A phenylalanine flanked by two glycines marks the binding site on the target, a thioredoxin-like fold domain-containing protein from Bacillales. The binder is a nanobody, numbered sequentially rather than by an antibody scheme. All structures and outcomes here come from computation, not from measurements of binding.

Target sequence: MNKNDLIEIFPSVVTNQTDCCDSDNNSEEGCCEESNQFFEESLELKEQLKEHFDKLVNVHLYNYELSMDRVLAQKKLSQLIQERGFGNISEDSVLRYVTPAVVVNGTLVSFATKPQMESVLKVLNK

Starting nanobody: QVQLVESGGGLVQPGGSLRLSCAASGFTVSKYFVAWFRQAPGKEREGVSWLSSNKRPPTYVDSVKDRFTISRHNANNTVYLQMNMLKPEDTAIYYCAARKVSPYLIGKDDFQYWGQGTQVTVSS

This is the structural model for those sequences.
């Protein structure tokens, strides 16, 4: 069996990039919770893929604290969204606008919406 | 039966404003990924703005950022595109498109439903 399938998961970022959990200003409440909620959607997909395939596929969950992951995500998603028929989104904006995203073997399967196992299965099954 | 109907296009001078409407029937617009596309003469159709079904922020491509605003009005099941500071290069047929959040198409058809389009012309 060939085990070279690659599933890349690009977690959501909140438009606000601050550590709002350290900010106790009530006028800015809610941003940490929404960031955590959206990130957990991508983590859930990773866990579902590992449970379903049991290491038969390669799953990469991007970590934007790593500068290489962030730069690669910016470049890759900017190119992929243009191939889908959208106008240009700069690398500075693309994570905010396109994530969460899922790429299966180089093909953009979902973007800017909750990542779902069904979308990955459809691509891998054919 | 799903239907999208665009309206609000017209002729406007550079620097002017228009508001496009996309009235949806046969589905609840808040549960769909909705986008505005445009096609200028002799060019390929391009997506310029979209809204996800969840609480994600609106999205804009660089050429329209800070000038266009997409919004959703659930009470009348309509998506709007407010276009300000219009330029001649914004001249195009504008289409509203929608797809289910869950289905992702491998045949390169990302959007299942399209309106017939509304013409926007920006000329001095």
């Amino acid at each position: 069996m060939n085990k070279n399938d690659l599933i890349e998961i690009f977690p959501s970022v909140v438009t606000n990039q601050t550590d709002c959990c350290d900010s106790d200003n009530n006028s800015e409440e809610g941003c940490c919770e929404e960031s955590n909620q959206f990130f957990e959607e991508s983590l859930e997909l990773k866990e579902q893929l590992k449970e379903h395939f049991d290491k038969l596929v390669n799953v990469h969950l991007y970590n934007y604290e790593l500068s290489m992951d962030r730069v690669l995500a910016q470049k890759k998603l900017s190119q992929l969204i243009q191939e889908r028929g959208f106008g240009n989104i700069s690398e500075d904006s693309v994570l905010r606008y396109v994530t969460p995203a899922v790429v299966v073997n180089g093909t953009l399967v979902s973007f800017a919406t909750k990542p779902q196992m069904e979308s990955v299965l459809k691509v891998l099954n054919k | 039966q799903v239907q999208l109907v665009e309206s609000g296009g017209g002729l406007v001078q550079p620097g002017g404003s228009l508001r496009l409407s996309c009235a949806a029937s046969g589905f609840t617009v808040s549960k769909y990924f909705v986008a505005w596309f445009r096609q200028a003469p002799g060019k390929e159709r391009e997506g310029v703005s979209w809204l996800s079904s969840n609480k994600r922020p609106p999205t804009y491509v660089d050429s329209v950022k800070d000038r266009f605003t997409i919004s959703r009005h659930n009470a009348n099941n309509t998506v709007y595109l407010q276009m300000n500071m219009l330029k001649p290069e914004d001249t195009a047929i504008y289409y509203c498109a929608a797809r289910k959040v869950s289905p992702y198409l491998i045949g390169k058809d990302d959007f299942q439903y399209w309106g017939q389009g509304t013409q926007v012309t920006v000329s001095s």

That phenylalanine, target Phe86, initially meets the binder's Phe37, Trp50 and Phe111. Binder Arg56 and Asp110 form salt bridges with target Glu41 and Arg84, respectively. Below, residues belong to the binder unless marked as the target's, and the baseline is the best design so far.

## Variant 1

Problem: What happens when T59N in CDR2 joins L105I and I106A in CDR3?

Solution: Predicted affinity rises, and all three changes enter the baseline. Ile106 lay against target Val123, whereas Ala106 has a backbone hydrogen bond to target Arg84. Asn59 stays against target Tyr97 without threonine's hydrogen bond, and position 105 remains peripheral. The small alanine may let CDR3 settle differently, but its contribution is not isolated.

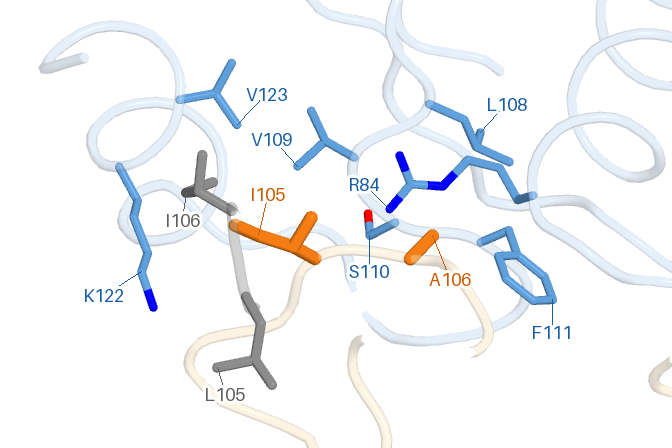
I106A and L105I overlaid near target Arg84 and Val123, with old side chains gray, new ones orange and target residues blue. Throughout, dashed lines are the polar contacts of just the one model drawn; the text follows the consensus of the predictions, so the two can differ.

## Variant 2

Problem: Does P57V, which removes a proline ring from CDR2, help?

Solution: The modelled interaction gets weaker. Proline rested on target Val14, while valine meets target Arg96. Hydrogen bonds from Asp62 to target Ser90 and from Ala106 to target Arg84 disappear, suggesting that proline's rigidity helps position the wider interface.

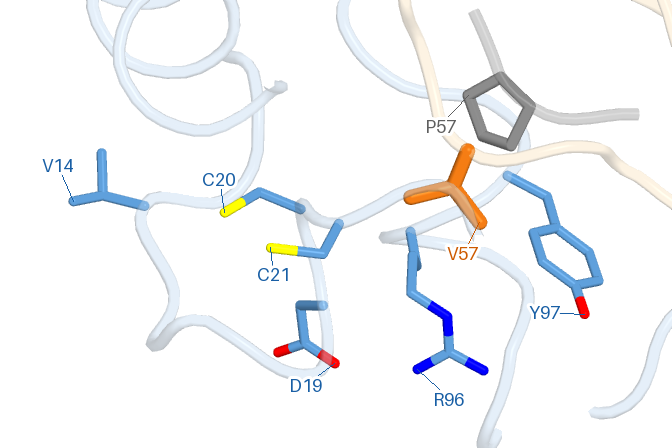
P57V with target Val14, Arg96 and Tyr97.

## Variant 3

Problem: How does the binder fare with two aromatics trimmed, through F33L in CDR1 and Y104V in CDR3?

Solution: Predicted affinity falls sharply. Phe33 sat against target Phe111, and Tyr104 against target Val109; their replacements only graze these strand residues. The smaller side chains probably lack the reach, though either change could dominate.

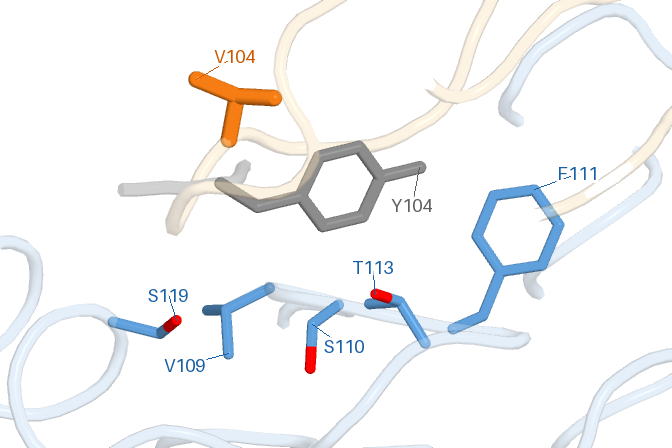
Y104V beside target Val109, Ser110 and Phe111.

## Variant 4

Problem: What follows from N59Y in CDR2 with P103D and F111W in CDR3?

Solution: This variant is expected to be a much weaker binder. Tyr59 adds contacts with target Phe86 and Ile89, and Trp111 presses on that same phenylalanine, while Asp103 loses proline's contact with target Glu118. The pose shifts, and Gly47 loses its backbone hydrogen bond with target Gly87. The larger rings may crowd this target loop, or the aspartate may be repelled by the glutamate.

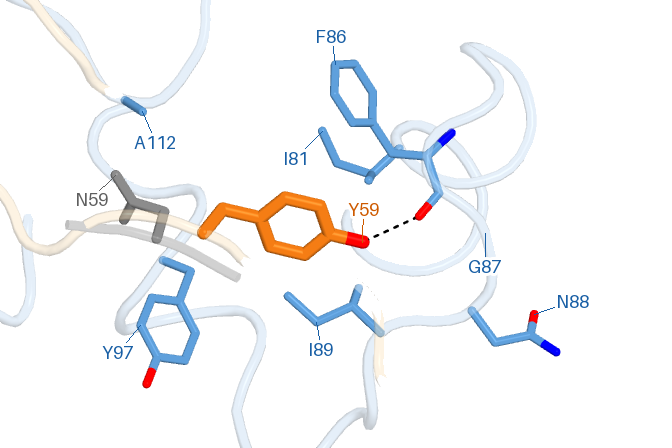
N59Y among target Phe86, Ile89 and Tyr97.

## Variant 5

Problem: What do P58N in CDR2 and S102R and G107S in CDR3 do together?

Solution: The modelled interaction gets far weaker, with no reliable placement of the binder. Pro58 only brushed target Tyr97, Ser102 target Gln116, and Gly107 target Arg84 and Phe86. Such light contacts explain little; replacing proline and glycine may disturb the loops' shapes.

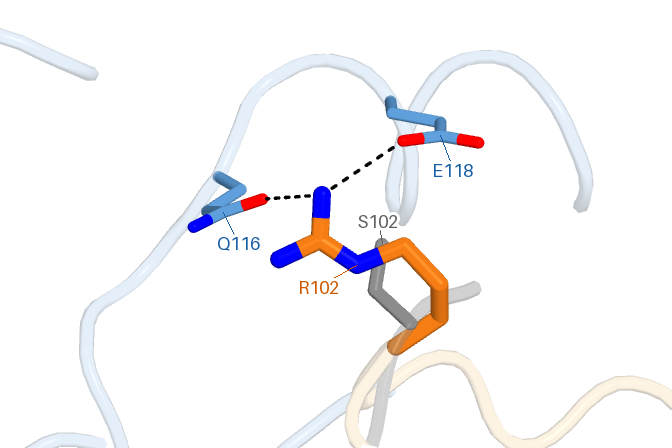
S102R with target Gln116 and Glu118.

## Variant 6

Problem: How does K31T in CDR1 combine with I105F and A106V, which enlarge two CDR3 side chains?

Solution: Predicted affinity falls. Phe105 gains packing along target Val109 to Phe111, plus backbone hydrogen bonds. However, Val106 loses alanine's bond to target Arg84, and Asp62 its bond to target Ser90. Position 31 has no lasting contact either way. The new contacts may come at the expense of better ones.

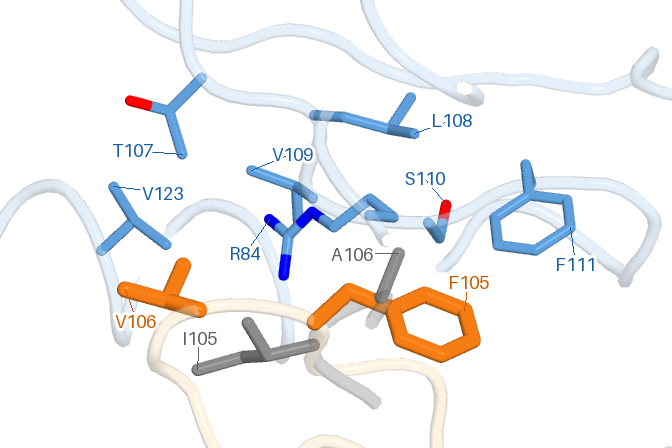
I105F and A106V near target Arg84, Val109 and Phe111.

## Variant 7

Problem: What if N59T restores the original threonine, alongside V101A and D110N in CDR3?

Solution: A weaker binder is expected. Neutral Asn110 cannot keep aspartate's salt bridge with target Arg84. Position 59 still meets target Tyr97, and position 101 still skims target Thr113, so the lost charge is a plausible but unproven cause.

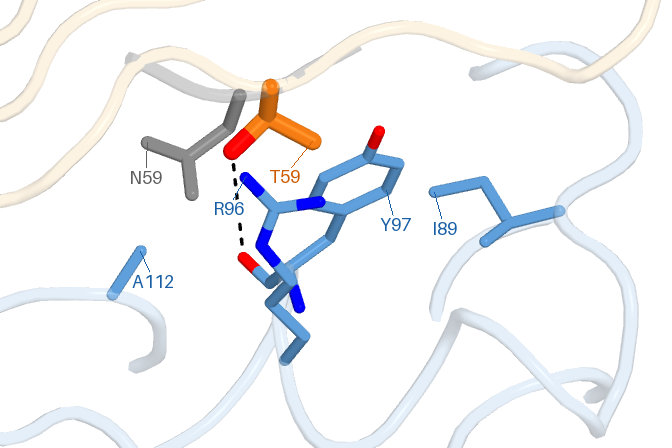
N59T near target Ile89, Arg96 and Tyr97.

## Variant 8

Problem: What does N54D do by adding a negative charge to CDR2?

Solution: The modelled interaction gets stronger, and N54D joins the baseline. Asn54 grazed target Lys114, Asp54 has no persistent partner, and binder Phe111 regains its packing against target Phe86. Longer-range attraction to the lysine is possible, but the local contacts do not explain the gain.

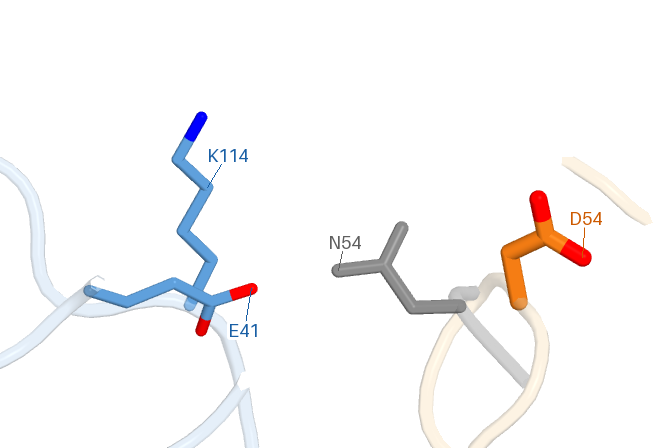
N54D with target Glu41 and Lys114.

## Variant 9

Problem: How does reshaping CDR3 with P103G, I105V and A106I turn out?

Solution: Predicted affinity is about the same, so the baseline stays. Ile106 meets target Thr107 and takes over target Val123 from position 105, giving up alanine's backbone bonds to target Arg84 and Val109. Position 103 remains marginal. New packing may roughly offset the lost bonds.

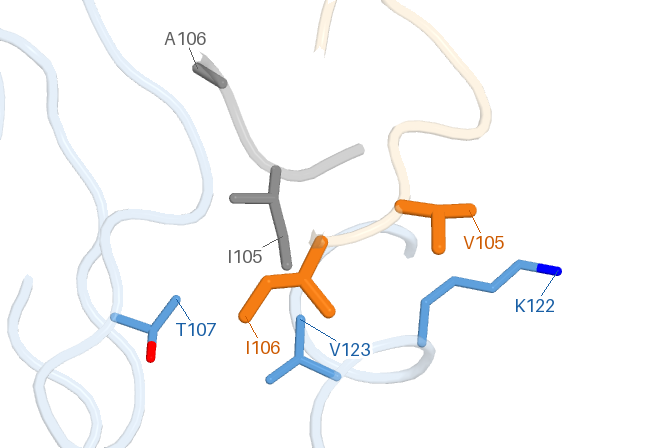
A106I and I105V overlaid near target Thr107, Lys122 and Val123.

## Variant 10

Problem: What comes of P57Y and P58V in CDR2 with G107Y in CDR3?

Solution: Predicted affinity falls steeply. Pro57 lay on target Val14, while Pro58 and Gly107 made only glancing contacts. The variant has no dependable pose from which to read new ones. Losing both prolines could loosen CDR2, and tyrosine may not fit where glycine did.

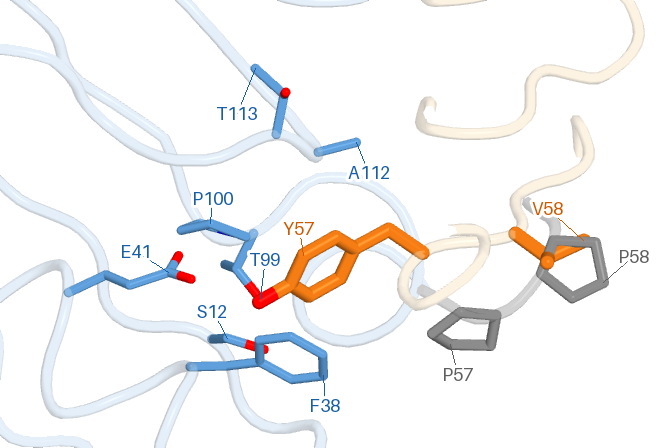
P57Y and P58V overlaid near target Phe38, Glu41 and Pro100.

## Variant 11

Problem: What does the CDR1 change K31T do alone?

Solution: The modelled interaction is essentially unchanged, and the change is not kept. Neither lysine nor threonine holds a contact with the target, which probably explains the tolerance. Pro103 gains backbone hydrogen bonding to target Ser119 without evident benefit.

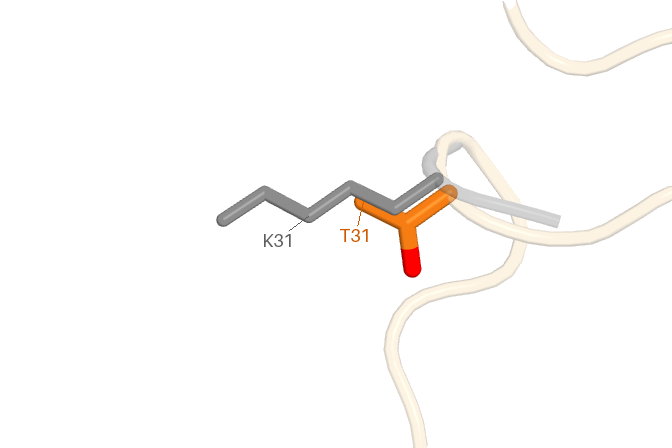
K31T, with no target residue near enough to draw.

## Variant 12

Problem: How do two new CDR2 aromatics, S52Y and P57F, fare with P103K in CDR3?

Solution: The result is expected to be a far weaker binder, and its position on the target is uncertain. Ser52 hydrogen-bonded to target Thr113, Pro57 touched target Val14, and Pro103 skirted the target helix carrying Lys122. Bulky rings may not fit these CDR2 positions, though the new lysine could also contribute.

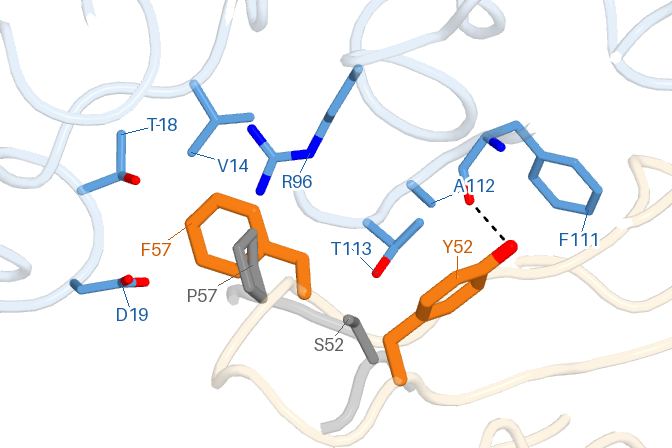
S52Y and P57F with target Val14, Arg96 and Thr113.

## Variant 13

Problem: What is the effect of R56Y and N59F in CDR2 plus D110Q in CDR3?

Solution: The modelled interaction gets much weaker. Tyr56 and Phe59 touch more of the target than their predecessors, but both salt bridges vanish: Tyr56 offers target Glu41 a hydrogen bond instead, and Gln110 merely leans on target Arg84. Ser52 also loses its bond to target Thr113. Extra aromatic contact apparently cannot replace these polar pairings, and may itself crowd the site.

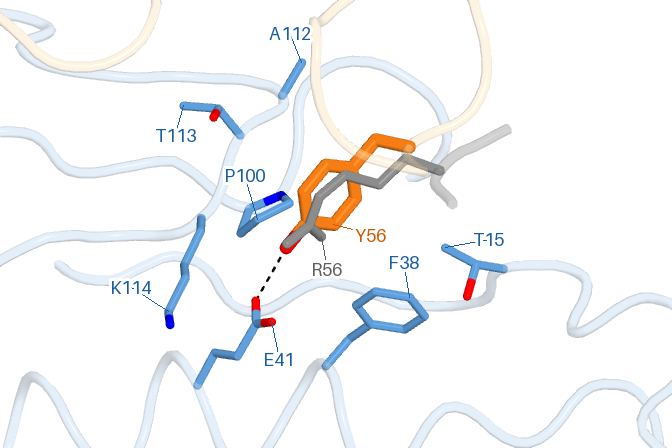
R56Y among target Phe38, Glu41, Pro100 and Thr113.

## Variant 14

Problem: What happens with D110Y alone in CDR3?

Solution: There is a large fall in predicted affinity. Tyrosine lies against target Arg84 and Phe111 and hydrogen-bonds to the latter's backbone, but the salt bridge is gone. Asp62 also loses contacts along target Asn88 to Ser90. This single change suggests that a compact, negative side chain suits the arginine and helps hold the binder in place.

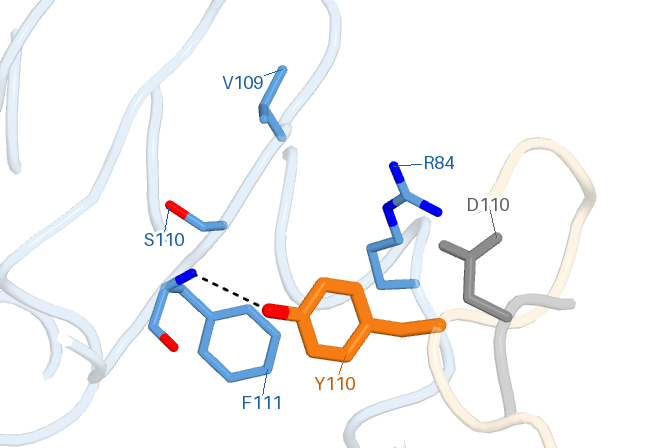
D110Y beside target Arg84 and Phe111.

## Variant 15

Problem: How does P57A in CDR2 work with S102N and D110S in CDR3?

Solution: A much weaker binder is predicted. Ser110 hydrogen-bonds to target Arg84 but cannot pair with its charge. Ala57 leaves target Val14, and Asn102 loses a faint contact with target Gln116. The result fits earlier losses at positions 57 and 110 without separating them.

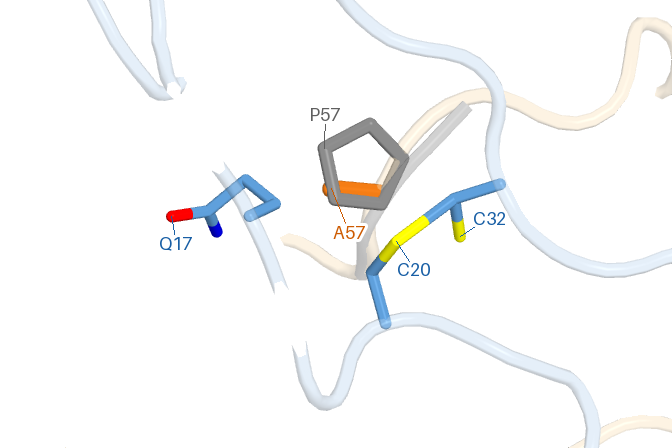
P57A overlaid near target Gln17, Cys20 and Cys32.

## Variant 16

Problem: What results from K55G in CDR2 and P103L in CDR3?

Solution: Predicted affinity rises, and both changes pass into the baseline. Gly55 gives up lysine's slight contact with target Phe38, and Leu103, like proline, only brushes target Lys122. The new hydrogen bonds lie elsewhere, linking Asn59 and the Pro58 backbone to target Arg96. Glycine's flexibility may let CDR2 adjust, though neither change is tested alone.

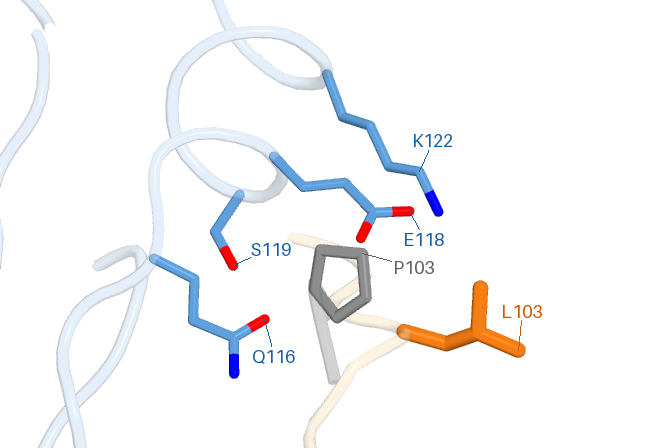
P103L near target Glu118, Ser119 and Lys122.

## Variant 17

Problem: Does S52P, which adds a proline ring to CDR2, help?

Solution: The modelled interaction becomes far weaker. Serine touched and hydrogen-bonded to target Thr113; proline, with neither a hydroxyl nor a backbone NH, rests on target Ala112 instead. Pro57 and Pro58 also lose their hold on target Arg96, suggesting that the disturbance spreads along CDR2.

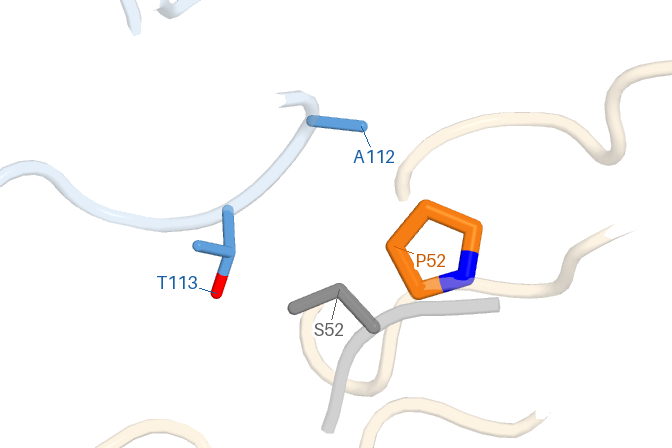
S52P beside target Ala112 and Thr113.

## What this target wants

The best design is variant 16, carrying N54D, K55G, T59N, P103L, L105I and I106A. It is expected to be a much stronger binder than the start, and its interface is modelled with confidence.

Final nanobody: QVQLVESGGGLVQPGGSLRLSCAASGFTVSKYFVAWFRQAPGKEREGVSWLSSDGRPPNYVDSVKDRFTISRHNANNTVYLQMNMLKPEDTAIYYCAARKVSLYIAGKDDFQYWGQGTQVTVSS

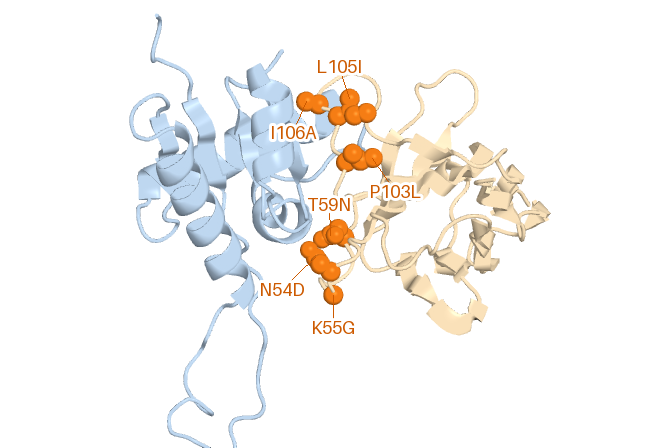
The whole final complex, with the target pale blue, the binder pale orange and side chains that differ from the start as orange spheres.

The predictions favor aromatic Phe37, Trp50 and Phe111 around target Phe86, with framework Gly47 and Asp62 bonding to the backbone of that target loop. Rings also appear preferred at positions 33 and 104, against target Phe111 and Val109.

Among polar contacts, they favor Asp110 opposite target Arg84 and a small hydrogen-bonding Ser52 beside target Thr113. Arg56 opposite target Glu41 also looks valuable, though it is never changed alone. The preferred CDR2 combines acidic Asp54 and flexible Gly55 with rigid Pro57 and Pro58, followed by Asn59 at target Arg96 and Tyr97. Positions 31, 103, 105 and 106 allow some variation.

The predictions argue against neutralizing the salt bridges, replacing Ser52 or Pro57 and, less certainly, placing an aromatic at position 59. On this target, bulky changes that add contacts while displacing existing polar pairings repeatedly come with lower predicted affinity.